# A minibinder and its interface with a cofactor biosynthesis domain

The starting design is a 69-residue minibinder: LPYMDRFFLVDPQGRVLPLPGQPPISAAELARMIRELRERYGRLVTVSRDRMKDGNFVVHVRYPAPPNQ

Its target is a dinitrogenase iron-molybdenum cofactor biosynthesis domain-containing protein from Heliobacteriaceae: MSILAIPVEGAQVCDHFGHSKSFAFIRLEDGKIVNQEILPTPTMQNRHEEFPLWFSSKQVDAVIVVRIGGGVYKTLKQKGMEIFKTSPASLEEAVQRFVQNTLDKVQEDELVSCGHKHH

All structures and binding effects here are computed, not measured.

The binder lays three strands and a loop against a target helix and its flanking loops. On the first strand, binder D5 meets target P42 and T43, while binder F7 sits among target P42, E50, L53 and W54. Binder M52 and V58 lie farther along the helix, and binder K53 pairs with target D61.

Each candidate makes one or more swaps in the template, the best binder so far.

## The first strand and the nearby loop

Binder L9 grazes target L53. How does L9R rate as a modification?

Prediction: Neutral, most likely, so the template stays. The arginine rests against target L53 but brings its positive charge near target K79, and the two effects may cancel.

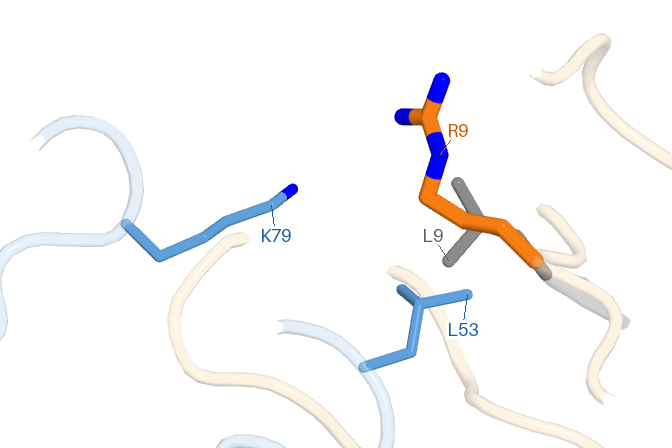
L9R is shown beside target L53 and K79, with the old side chain gray, the new one orange and target residues blue. Only one of the repeated predictions is pictured each time, with dashes for its possible hydrogen bonds; the text counts only contacts that most of the models share.

Binder G21, in the loop, has no lasting contact with the target. Which way does binding move with G21S?

Prediction: Upward, and G21S enters the template. The serine hydrogen-bonds to target N46 and E49, which probably outweighs the loss of a backbone hydrogen bond from binder P20 to target N46.

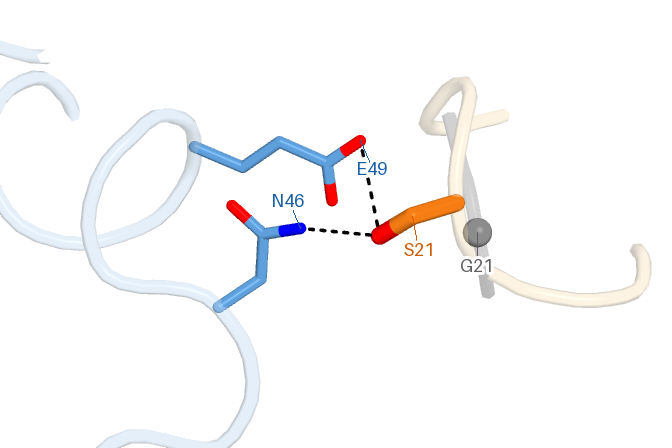
G21S is shown with target N46 and E49.

Binder F7 nestles against target P42, E50, L53 and W54. How does F7L look for binding?

Prediction: Unremarkable, with binding about unchanged, so F7 stays. Leucine keeps these contacts apart from target E50, suggesting that a nonpolar side chain can serve here without a ring.

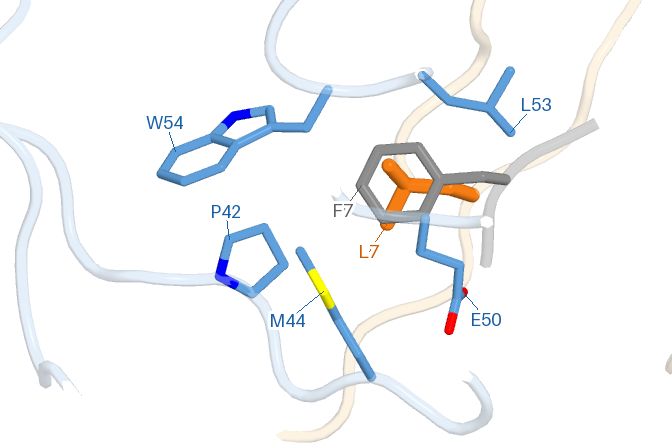
F7L appears among target P42, M44, E50, L53 and W54.

Binder D5 touches target P42 and hydrogen-bonds to the T43 backbone, binder L19 rests on target L53, and binder Q22 skims target E49 and E50. Is binding gained or reduced with D5E/L19V/Q22N?

Prediction: Greatly reduced, and the candidate is dropped. Binder E5 bonds to target T43 only backbone to backbone, V19 meets target E49 instead of L53, and N22 stays peripheral. A new salt bridge from binder R6 to target E50 apparently cannot compensate, though no single swap can be blamed.

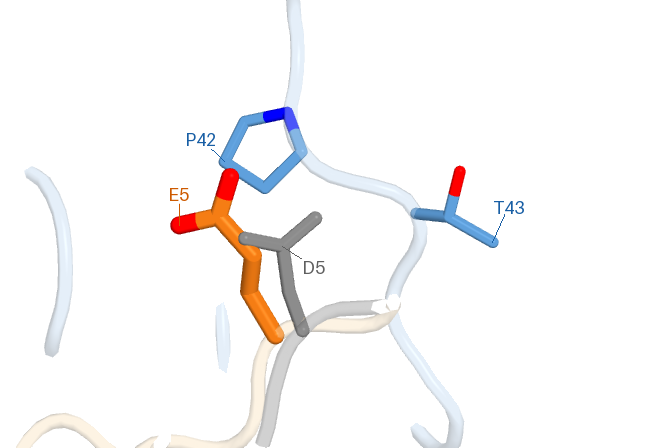
D5E is shown with target P42 and T43.

F7Y adds a hydroxyl to the ring lying among target P42, E50, L53 and W54. Is the binder weaker or stronger?

Prediction: Much weaker, so F7 stays. The candidate cannot be placed reliably on the target, perhaps because a polar hydroxyl is costly to bury in this largely nonpolar patch.

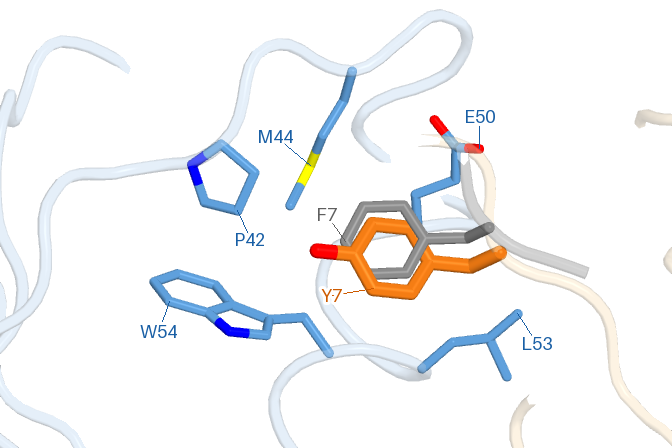
F7Y appears among target P42, M44, E50, L53 and W54.

## The wider sheet and its loops

Binder D50 rests on target S57, binder K53 forms a salt bridge with target D61, and binder H60 brushes target P42. Where does D50E/K53S/H60Y stand against the template?

Prediction: Far behind, and it is set aside. The glutamate and tyrosine keep their predecessors' contacts, but the serine loses the salt bridge, and hydrogen bonds to target T43, N46 and Q59 disappear elsewhere. The missing charge pair is a plausible cause, though not an isolated one.

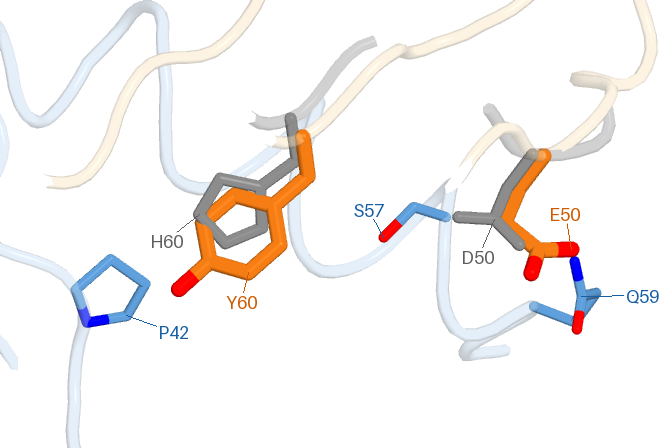
D50E and H60Y are shown with target P42, S57 and Q59.

Binder R62, on the third strand, only just reaches target P40. How does R62Y rate?

Prediction: Very harmful, most likely, so R62 stays. No dependable binding arrangement emerges, and the arginine's slight contact does not explain so large an effect.

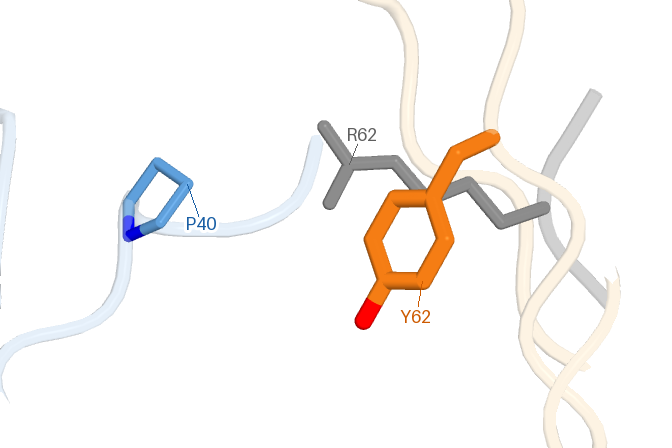
R62Y is shown beside target P40.

Binder D5 leans on target P42 and hydrogen-bonds to the T43 backbone. In which direction does D5V take binding?

Prediction: Steeply downward, and D5 is retained. The candidate's placement becomes uncertain. Valine's side chain cannot accept a hydrogen bond, so the swap probably removes an anchor on this target loop.

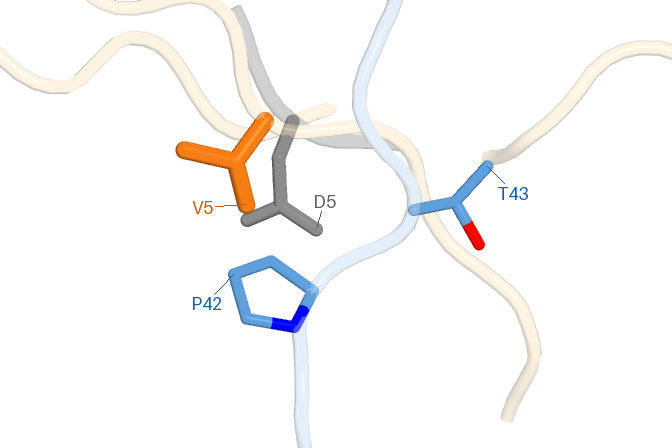
D5V is shown with target P42 and T43.

Binder Q22 lightly touches target E49 and E50. How does Q22G look?

Prediction: Poor; binding deteriorates, and the template stands. Glycine merely grazes target E49. Such marginal contacts explain little, although glycine may make the binder's loop too flexible.

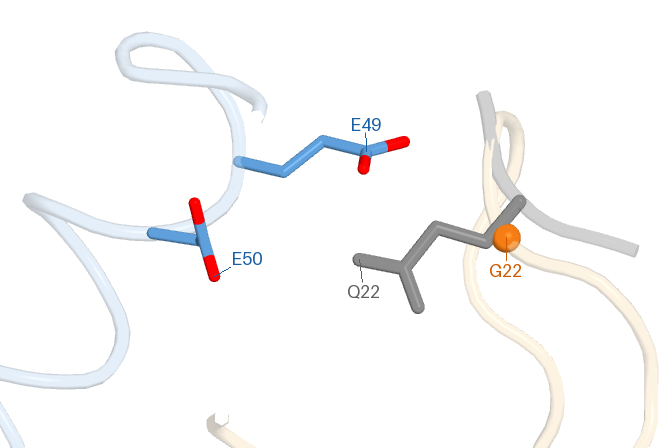
Q22G appears beside target E49 and E50.

Binder S21 hydrogen-bonds to target N46 and E49, binder K53 pairs with target D61, and binder R62 brushes target P40. Is binding gained or reduced with S21L/K53Q/R62Y?

Prediction: Sharply reduced, and none of the swaps is kept. The modelled complex is unreliable. Removing a hydroxyl and a salt-bridging charge may contribute, but R62Y alone already produces a large drop.

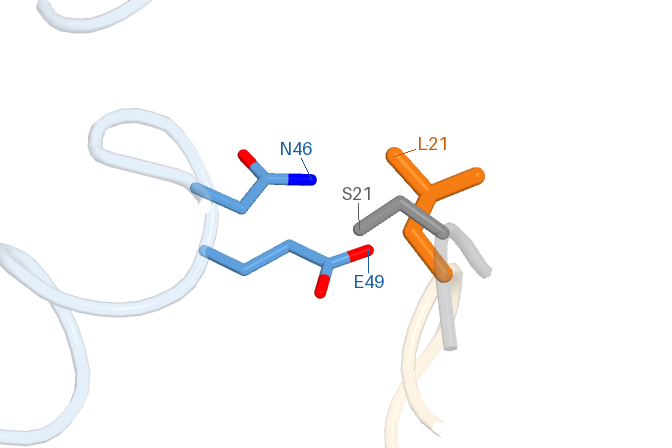
S21L is shown with target N46 and E49.

Binder L9 skims target L53, binder S21 bonds to target N46 and E49, and binder D50 touches target S57. Is the binder weaker or stronger with L9V/S21P/D50Q?

Prediction: Weaker, so the template holds. The valine settles on target L53 and the glutamine extends to target Q59. However, proline gives up the serine's hydrogen bonds, and binder R51 loses its backbone bond to target Q59. These losses may outweigh the added packing.

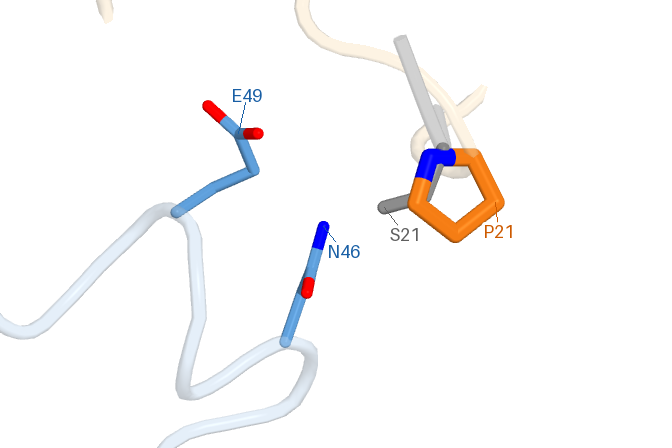
S21P is shown with target N46 and E49.

Binder D5 holds target P42 and T43, binder L19 lies on target L53, and binder R62 grazes target P40. Where does D5F/L19K/R62M stand relative to the template?

Prediction: Far behind, and it is discarded. The candidate finds no convincing position on the target. Losing the aspartate's hydrogen bond would fit the D5V result, though a charge beside nonpolar target L53 or the loss of binder R62 could also matter.

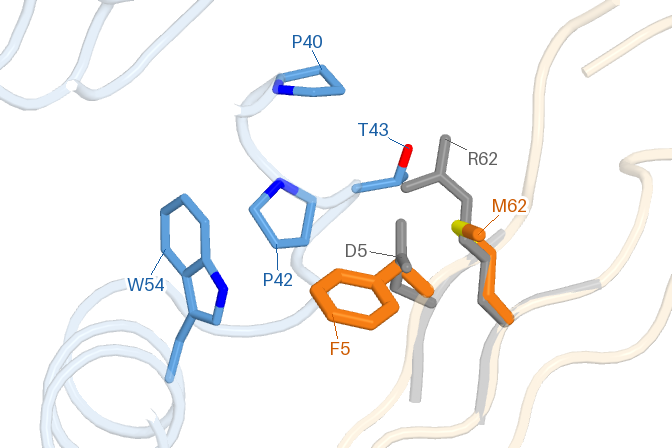
D5F and R62M are laid onto the template's pose beside target P40, P42, T43 and W54.

Binder P2 has no stable target contact, binder L9 brushes target L53, and binder S21 hydrogen-bonds to target N46 and E49. How does P2E/L9P/S21G rate?

Prediction: Beneficial, most likely, and it becomes the template, undoing G21S. Binder P9 sits against target L53, while E2 and G21 make no lasting contact. Binder M4 now meets target T43 and Q45, and binder D5 gains a backbone bond to T43. A better-seated first strand may offset the serine's lost bonds, but the credit cannot be divided among the swaps.

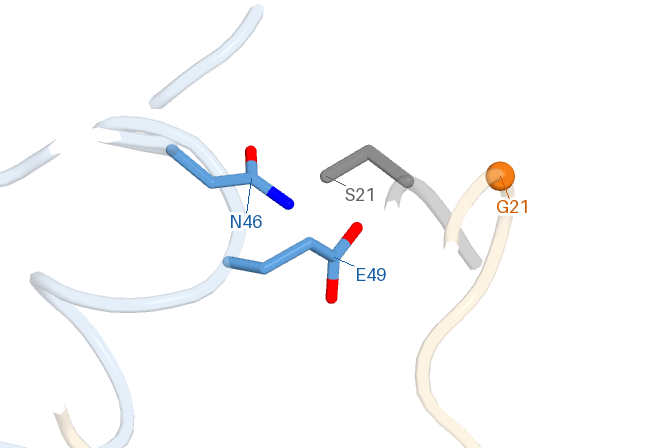
S21G is shown with target N46 and E49.

## Side chains facing the target helix

In this template, binder F7 contacts target P42, M44, E50, L53 and W54, with a backbone hydrogen bond to E50. Which way does binding move with F7Y here?

Prediction: Downward, so the swap is not kept. Tyrosine preserves all these contacts, so they do not explain the decline. The cost of burying its hydroxyl again seems a likely reason.

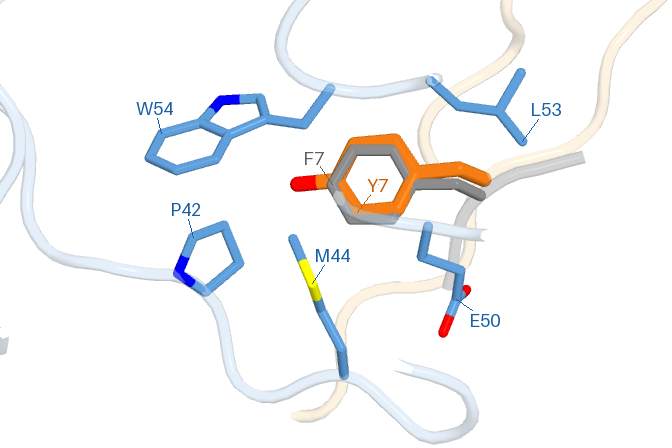
F7Y is shown amid target P42, M44, E50, L53 and W54.

F7D puts a short, acidic side chain where the ring meets those same target residues. How does it look for binding?

Prediction: Very poor; binding deteriorates greatly, and the template is unchanged. No trustworthy arrangement results. Aspartate probably sacrifices nonpolar packing while placing a negative charge near target E50.

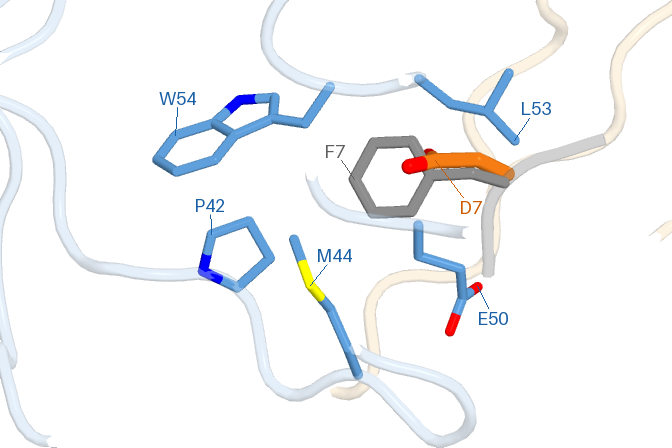
F7D is laid onto the template's pose among target P42, M44, E50, L53 and W54.

Binder V58, on the third strand, rests against target L53 and S57. Is binding gained or reduced with V58L?

Prediction: Gained, and V58L joins the template. Leucine keeps the same partners, while binder M52 reaches target S57 and binder K53 gains packing and a backbone hydrogen bond with target S56. The recently added contacts of binder M4 and D5 disappear. The longer side chain may seat the sheet better toward this end of the helix.

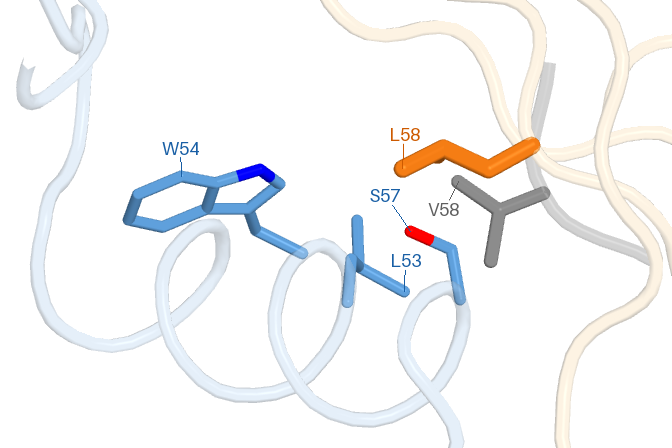
V58L appears with target L53, W54 and S57.

Binder M52, on the second strand, lies across target L53, S56 and S57. Is the binder weaker or stronger with M52L?

Prediction: Neither, so M52 stays. Leucine touches the same residues, suggesting that either of these similarly sized nonpolar side chains can cover the surface.

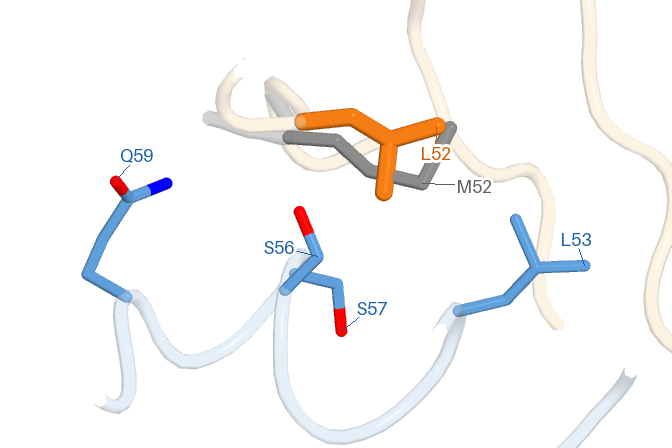
M52L is shown with target L53, S56, S57 and Q59.

Binder F7 now touches target P42, M44, E50 and W54. Where does F7L stand against the current template?

Prediction: Ahead, and it becomes the template. Leucine itself rests only on target E50, while binder H60 comes to lie against target P42. The smaller side chain may let the sheet settle differently. Because the same swap is neutral earlier, its benefit probably depends on the intervening changes.

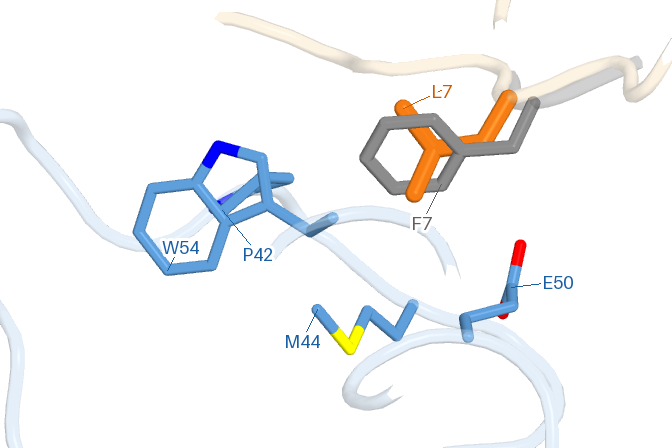
F7L appears among target P42, M44, E50 and W54.

## The whole interface

The best design overall carries P2E/F7L/L9P/V58L. It has a confidently modelled interface and is predicted to bind far better than the starting design.

Its sequence is: LEYMDRLFPVDPQGRVLPLPGQPPISAAELARMIRELRERYGRLVTVSRDRMKDGNFLVHVRYPAPPNQ

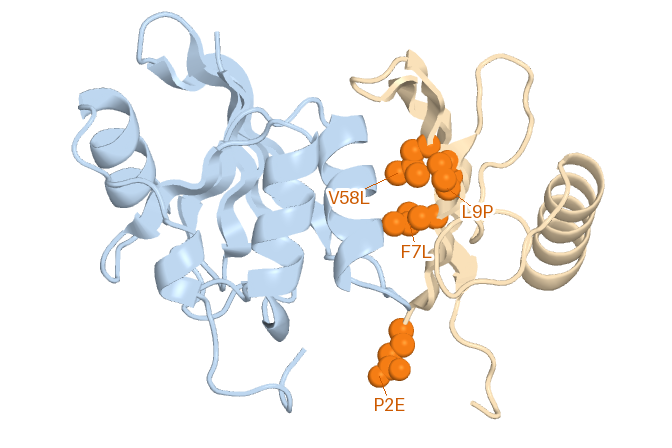
The final complex shows the target in pale blue and the binder in pale orange, with side chains that differ from the start as orange spheres.

What does this target want from a binder?

The predictions favor nonpolar cover for the target helix, especially around target L53, supplied by binder P9, L19, M52 and L58. Leucine is preferred to valine at binder position 58, while methionine and leucine serve about equally at 52. Position 7 suits a nonpolar side chain, with leucine matching or beating phenylalanine depending on the rest of the binder.

They also favor polar anchors on either side: binder D5 hydrogen-bonding to target T43, and binder K53 pairing with target D61 near the backbone bond from binder R51 to target Q59. The case for K53 is less direct, since it changes only alongside other swaps. Serine at binder position 21 helps in the starting design but is dispensable.

The predictions argue against tyrosine or aspartate at binder position 7, valine at 5, glycine at 22 and tyrosine at 62. The last two show that a residue with little target contact is not necessarily free to change.